Biochemist: This site on 7,8-dihydroneopterin aldolase from Cyanobacteriota mixes exposed hydrophobic side chains with charged groups and open loop backbone. How does a binder cover the greasy parts without leaving polar groups stripped of water and unpaired? We start from a 91-residue minibinder.

Target: MTHKVYSRIILLTIITIEPRFCLNISIQAITEMDFIEVSGIRCYGYTGYLPEEQVLGQWFEVDLILGVDLKDAGISDNLDDTSDYRQAIAIVKNHIKTTKVALIEKLTEMIAQEILSLPNVNHVRIRLTKLAPPIPDFPGNITIDITRKKD

Starting binder: MSERRKRLIKEIAEYLAAFLTGEAKSYEGAIRKILKNLDEAFEGEEYERLLTYAIKVAKAQLREERDPEHRRMLRKFIELLEERRDRVRRQ

Backbone model:
Amino acid sequence: MTHKVYSRIILLTIITIEPRFCLNISIQAITEMDFIEVSGIRCYGYTGYLPEEQVLGQWFEVDLILGVDLKDAGISDNLDDTSDYRQAIAIVKNHIKTTKVALIEKLTEMIAQEILSLPNVNHVRIRLTKLAPPIPDFPGNITIDITRKKD
Amino acid sequence: MSERRKRLIKEIAEYLAAFLTGEAKSYEGAIRKILKNLDEAFEGEEYERLLTYAIKVAKAQLREERDPEHRRMLRKFIELLEERRDRVRRQ
């Protein structure tokens, strides 16, 4: 109890005096959350504004950073806690395969909200990449990079 | 859109996804079915745009594909798509 109160008082004092220093403290407090990184989820889907995207589809690649509370998993040694990232992968694949919206921004938002419904996931960063954007003479990719937190 | 065209488009999507994911029972069979249905369902400027995009998607997969047989079939598919696009552009 007393240590937590002192930490909050020190944090508030620093914020009011040194905004640059306050930002650094806020970043450190956020990074004390545990994270799981899942990279390279590759799935074929049909989200796109143009008819040719909707008919033919394309490859999407998704990277996730999941903000989680791993204390209970570290104590339990329970396989159910490792299944959280397996569920997140399944959510991504299902949305990419089945969701037919025009905008990848909407697709990515839908994925984020469902991942945040998982137990123990408090925060998600999603990078969703369209690997064949229908832009003439453009060999590159288009990536949506969003971060969402539980309210 | 006619019920026949809707069926052709659904089959294109199914066979193309199976072909690009490496899950097709026969790569040559999938390519033949995709191209037959494309030729039957589309024409003119719409077909040219679809062919151009199909080529881009197939090339994107070829860049990442490591299986030699699948790579060979992807190159064949791209060639057949390009031949069709050239034909459509001449009309």

Structural biologist: The binder meets the site with helices 1 and 3. All structures and outcomes here are computed predictions, not laboratory measurements.

Biochemist: The first step is F42->L, at a binder loop residue that grazes target V55. Is it a gain-of-affinity swap?

Structural biologist: No, predicted affinity is about unchanged. Leucine makes no lasting contact, so this position is probably peripheral. The start remains the running best.

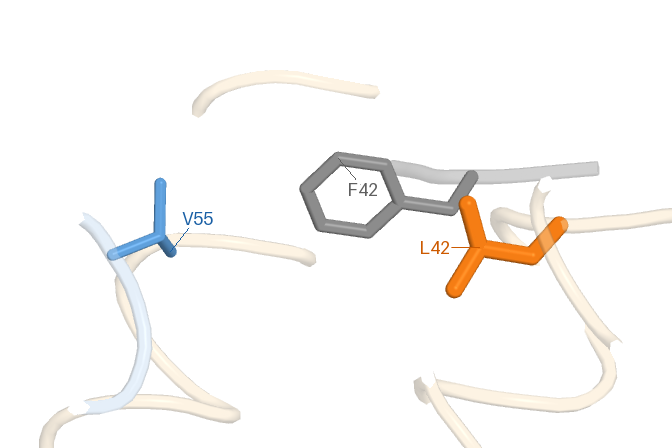
Binder F42->L beside target V55, with the old side chain gray, the new one orange and target residues blue. Each close-up shows one of several predicted models, with close polar atoms joined by dashes; the discussion ignores those that don't recur across predictions.

Biochemist: On helix 3, V57 rests against target Q58, while A60 skims target R42, L131 and A132. Would you expect V57->S + A60->I to destabilise the complex?

Structural biologist: Yes, it is predicted to be destabilised. Isoleucine meets target L131 and A132, but serine gives up Q58, and binder K56 loses its hydrogen bond to the target I135 backbone. Either swap could be responsible, and neither is kept.

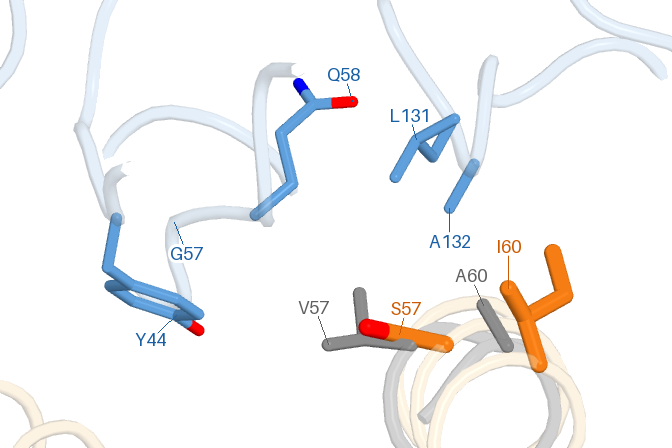
Binder V57->S + A60->I with target Q58, L131 and A132.

Biochemist: L16 on helix 1 lies against target L56. Is binding enhanced by L16->F?

Structural biologist: Yes, predicted binding is enhanced, making this the running best. Phenylalanine sits on the same leucine and may cover it more fully. Elsewhere, binder T21 gains target Y44, while binder A13 loses its hydrogen bond to target Y46.

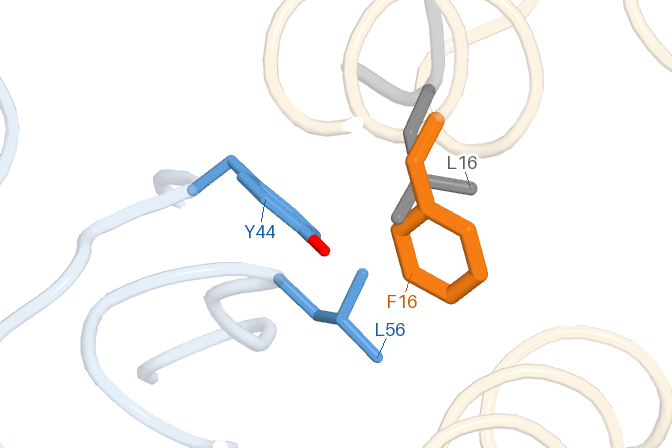
Binder L16->F with target Y44 and L56.

Biochemist: I need a binder at least as good as the running best. L20 on helix 1 leans on target Y44. Does L20->F clear that bar?

Structural biologist: No, it is predicted to fall short. The ring still meets Y44, while binder V57 shifts from target Q58 to A132. Perhaps the extra bulk changes how the helices sit.

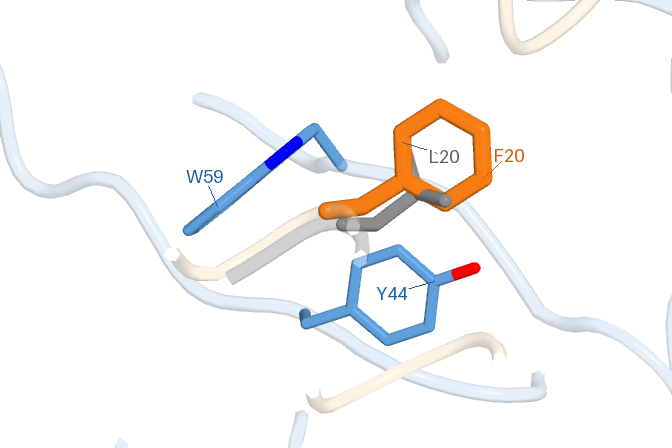
Binder L20->F with target Y44 and W59.

Biochemist: A13 on helix 1 now only brushes target Y46 and V55. If A13->G went in, would the complex be more or less stable?

Structural biologist: More stable in the prediction, so glycine is carried forward. The backbone hydrogen bond to target Y46 returns, and binder L50 regains target V55. Glycine usually costs helix stability, but losing the methyl may let the backbone approach more closely.

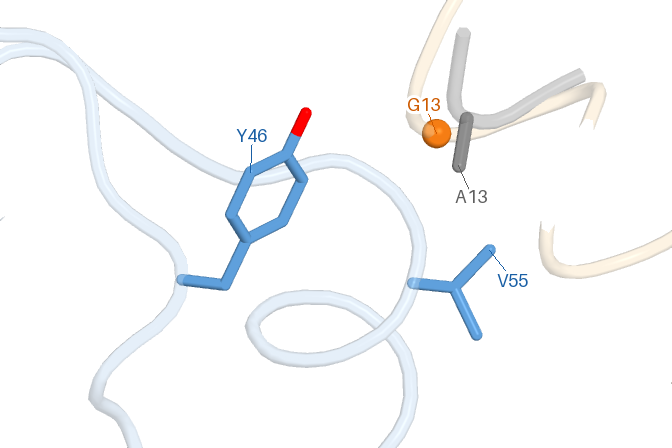
Binder A13->G with target Y46 and V55.

Biochemist: Binder Y53 on helix 3 nestles among target E52, E53, L56, A132 and P134, hydrogen bonding to Q58 and the A132 backbone. Y53->E: keep or toss?

Structural biologist: Toss; predicted binding worsens. Glutamate retains target E52, L56 and P134 but neither hydrogen bond. Losing the broad ring probably hurts, and a negative charge near the target's glutamates may add to the cost.

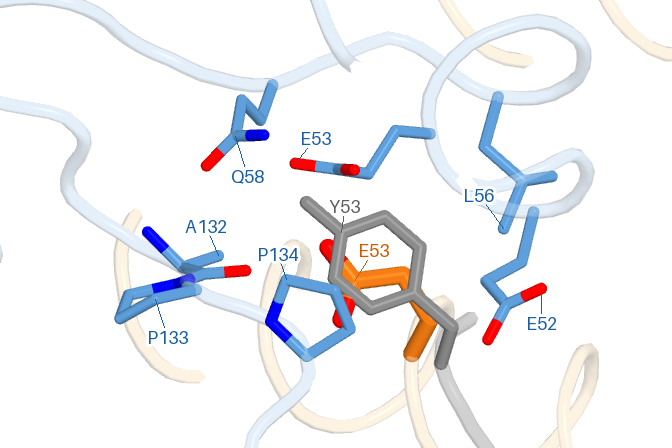
Binder Y53->E with target E52, E53, L56, Q58, A132 and P134.

Biochemist: On helix 1, L20 contacts target Y44, and T21 contacts target Y44 and W59. Does L20->I + T21->L gain affinity?

Structural biologist: No, computed affinity stays about level. Both new side chains keep the same partners, suggesting that this aromatic patch accepts several aliphatic shapes. The running best stands.

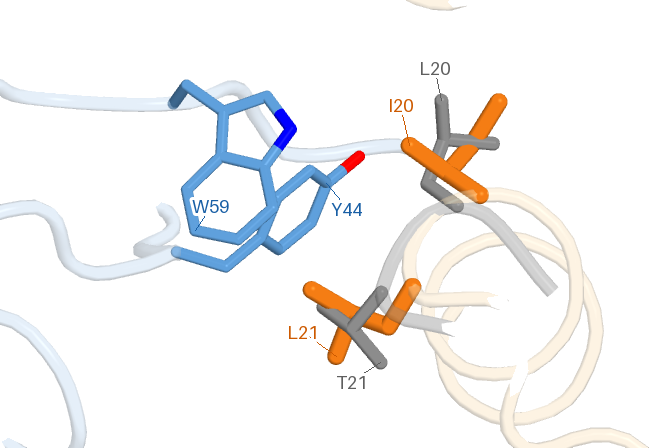
Binder L20->I + T21->L with target Y44 and W59.

Biochemist: Would you expect L20->Y, replacing that same leucine against target Y44, to destabilise the complex?

Structural biologist: Yes, and the predicted loss is large. Tyrosine reaches both target Y44 and W59, but binder T21 loses Y44. As with phenylalanine, a ring may crowd this spot, and the hydroxyl could be costly to bury.

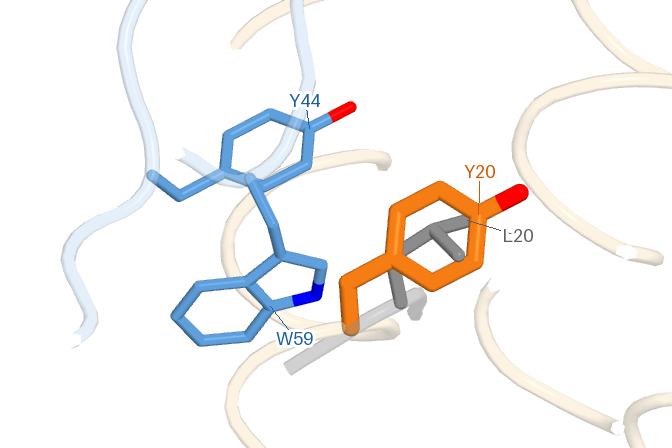
Binder L20->Y with target Y44 and W59.

Biochemist: Binder K56 on helix 3 hydrogen bonds to the backbone of target P133, I135 and F138. Is binding enhanced by K56->L?

Structural biologist: No, modelled binding is essentially unaltered. Leucine gives up those bonds and settles against target A132. Exposed hydrogen bonds may yield little net benefit because water competes for them. The running best retains lysine.

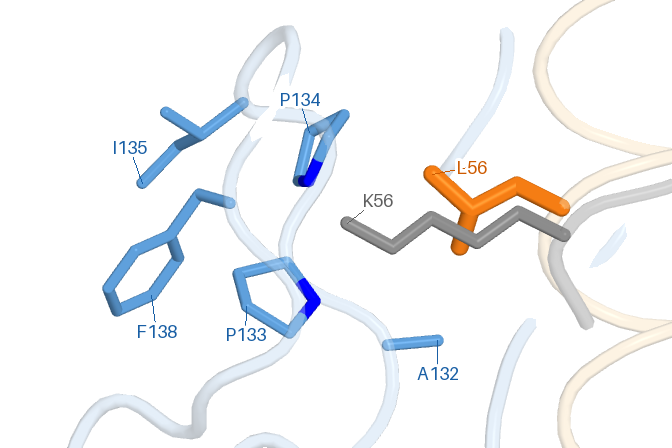
Binder K56->L with target A132, P133, I135 and F138.

Biochemist: Y53->N replaces the binder ring that spans from target E52 and L56 to A132 and P134. Does it at least match the running best?

Structural biologist: No, its predicted binding falls short. Asparagine keeps only target E52 and L56 and loses the hydrogen bonds. Since a neutral replacement also suffers, lost ring surface seems a better common explanation than charge.

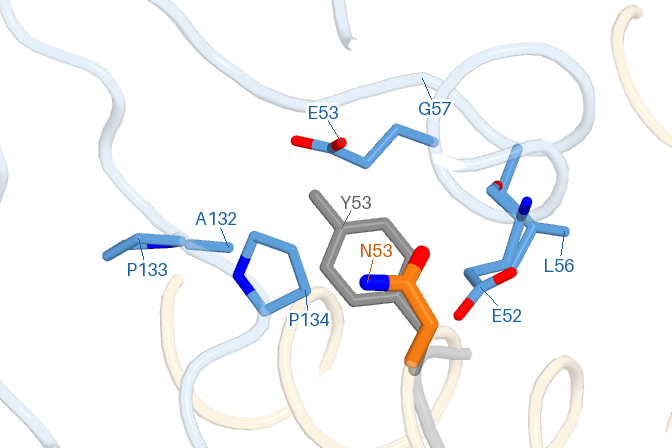
Binder Y53->N with target E52, E53, L56, A132 and P134.

Biochemist: V57 on helix 3 now sits at the fringe of target Y44, G57 and A132. With V57->Y, would the complex be more or less stable?

Structural biologist: Less stable, by prediction. Tyrosine contacts target Q58 and A132 and hydrogen bonds to the W59 backbone, but binder Y53 loses its own bonds to Q58 and A132. The new ring seems to intrude on its neighbour's space.

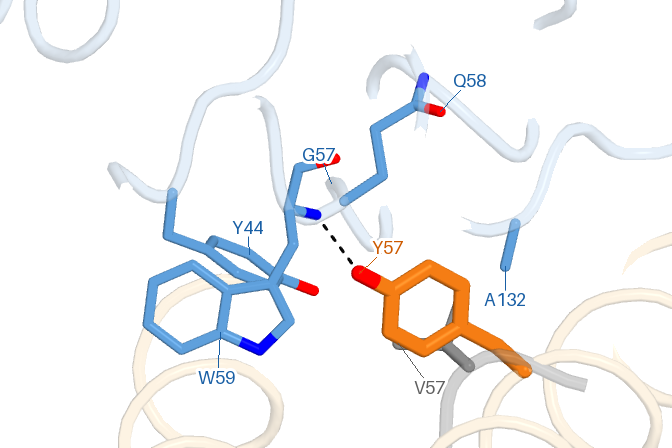
Binder V57->Y with target Y44, G57, Q58, W59 and A132.

Biochemist: A60 on helix 3 has no consistent partner on the target. A60->R: keep or toss, binding-wise?

Structural biologist: Keep; predicted binding improves, giving a new running best. Arginine hydrogen bonds to target N141 and the L131 backbone. Its length probably brings donors to polar groups that alanine cannot reach.

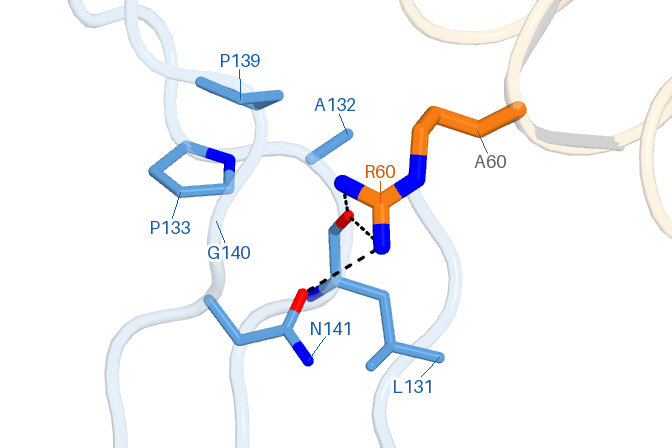
Binder A60->R with target L131, A132, P139, G140 and N141.

Biochemist: Y53->F removes the hydroxyl from the binder tyrosine that bonds to target Q58 and the A132 backbone. Is that a gain-of-affinity swap?

Structural biologist: No, expected affinity is about the same, and tyrosine stays. Phenylalanine loses both bonds but still lies against target E52, E53, L56, Q58 and P134. Set beside glutamate and asparagine, this suggests that the ring does most of the work.

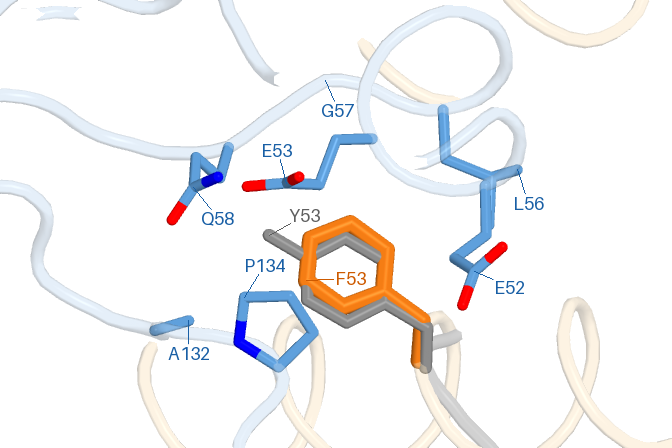
Binder Y53->F with target E52, E53, L56, Q58, A132 and P134.

Biochemist: E14 on helix 1 makes only glancing contact with target Y46. Would you expect E14->Y to destabilise the complex?

Structural biologist: No, predicted stability holds about steady. Tyrosine also only grazes Y46, so the position probably lies too far out to matter. The swap is not adopted.

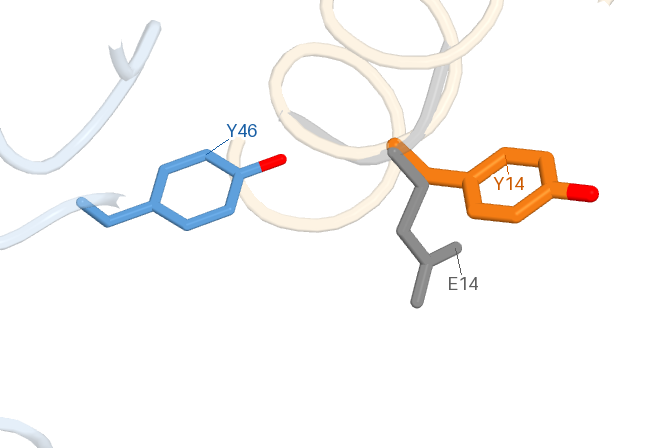
Binder E14->Y with target Y46.

Biochemist: I9 on helix 1 rests on target V55. Is binding enhanced by I9->Y?

Structural biologist: No, it is essentially unaltered in the prediction. Tyrosine keeps V55, and binder I12 now touches it too. This edge may simply need some nonpolar cover, which either residue supplies. Isoleucine stays.

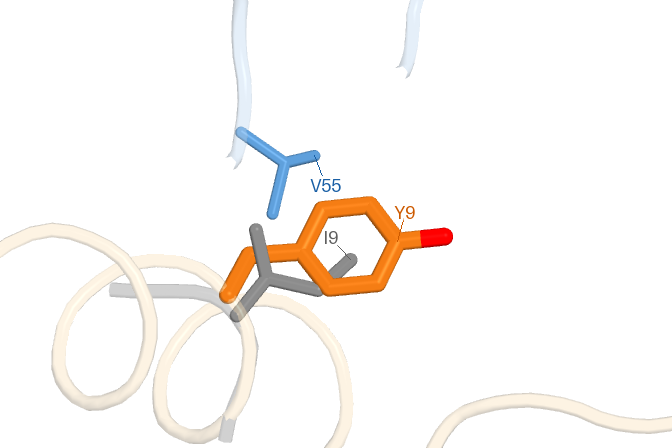
Binder I9->Y with target V55.

Biochemist: Binder L50 on helix 3 fits against target E52, V55 and L56. Does L50->D clear the bar set by the running best?

Structural biologist: No, it is predicted to fall far short. The variant cannot be placed reliably on the target, so there are no new contacts to describe. Aspartate would put a charge against two hydrophobic side chains and beside a glutamate, a plausible cause.

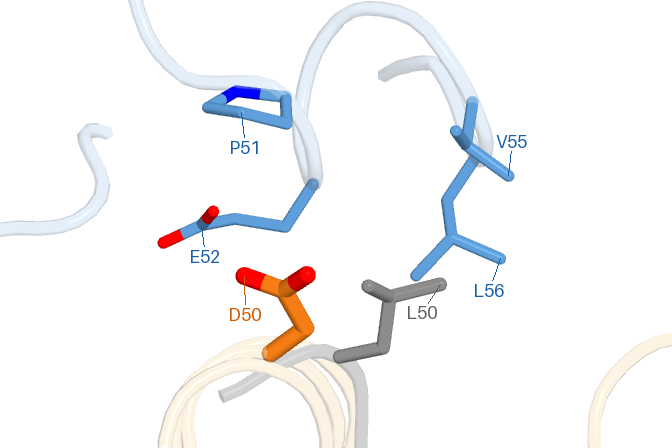
Binder L50->D laid onto the earlier design's pose, with target P51, E52, V55 and L56.

Biochemist: Binder L20 touches target Y44, while binder K56 touches target A132 and bonds to the P133 and F138 backbone. With L20->I + K56->L, would the complex be more or less stable?

Structural biologist: More stable as modelled, and both are carried forward. Isoleucine keeps Y44, and the new leucine only skims the target loop. Binder R60, however, gains target A132 and P139 and a hydrogen bond to the F138 backbone. Removing lysine may free that loop for arginine, which would explain why K56->L is neutral with alanine at 60. Still, neither swap is isolated in this background.

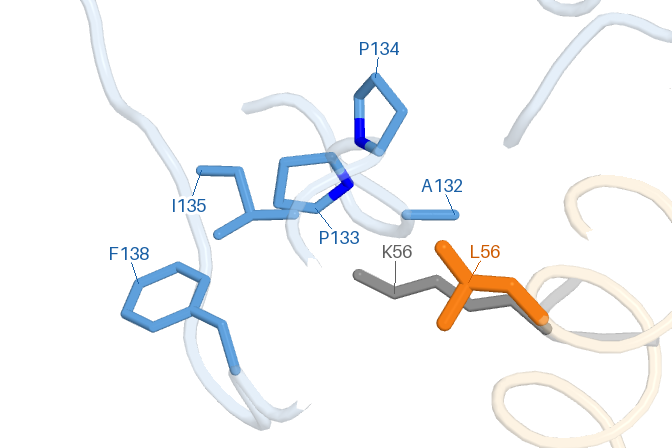
Binder K56->L with target A132, P133, P134, I135 and F138.

Biochemist: Binder F16 and Y53 both touch target L56, and Y53 also reaches target E52, E53, Q58, A132 and P134. F16->V + Y53->N: keep or toss?

Structural biologist: Toss; predicted binding worsens greatly, and no dependable bound arrangement emerges. Removing both rings probably uncovers target L56. Y53->N already hurts alone in an earlier design, but valine's share cannot be separated out.

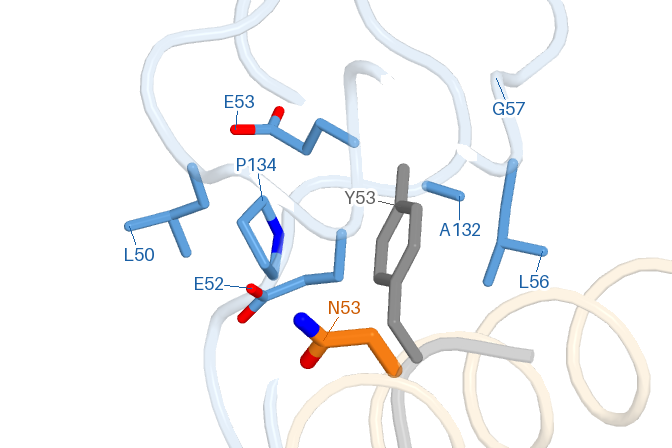
Binder Y53->N laid onto the earlier design's pose, with target E52, E53, L56, A132 and P134.

Biochemist: Which design comes out best overall?

Structural biologist: The one carrying A13->G + L16->F + L20->I + K56->L + A60->R. It is predicted to bind far better than the start, with a confidently modelled interface.

Final binder: MSERRKRLIKEIGEYFAAFITGEAKSYEGAIRKILKNLDEAFEGEEYERLLTYAILVAKRQLREERDPEHRRMLRKFIELLEERRDRVRRQ

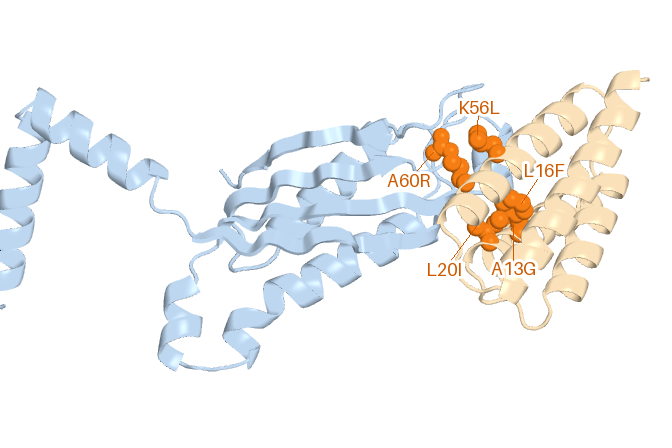
The whole final complex, with the target pale blue, the binder pale orange and side chains that differ from the start as orange spheres.

Biochemist: So what does this target want from a binder?

Structural biologist: The predictions favor hydrophobic cover over target V55 and L56, from binder phenylalanine at 16, leucine at 50 and an aromatic ring at 53, whose hydroxyl appears optional. Along helix 1 they favor glycine at 13, its backbone bonding to target Y46, and leucine or isoleucine at 20 against target Y44. Binder positions 9, 14 and 42 tolerate the swaps tried.

On the polar side, they favor arginine at binder 60, bonding to target N141 and the backbone of L131, F138 and G140, perhaps helped by having no lysine at binder 56. Binder Q61 bonds to target W59, binder R63 to the target P139 backbone, and binder E64 forms a salt bridge with target R42, though no swap tests these.

They disfavor aromatic rings at binder 20, tyrosine at 57, aspartate at 50 and smaller polar residues at 53. Added contacts seem to be of little use when they displace a neighbour that already fits.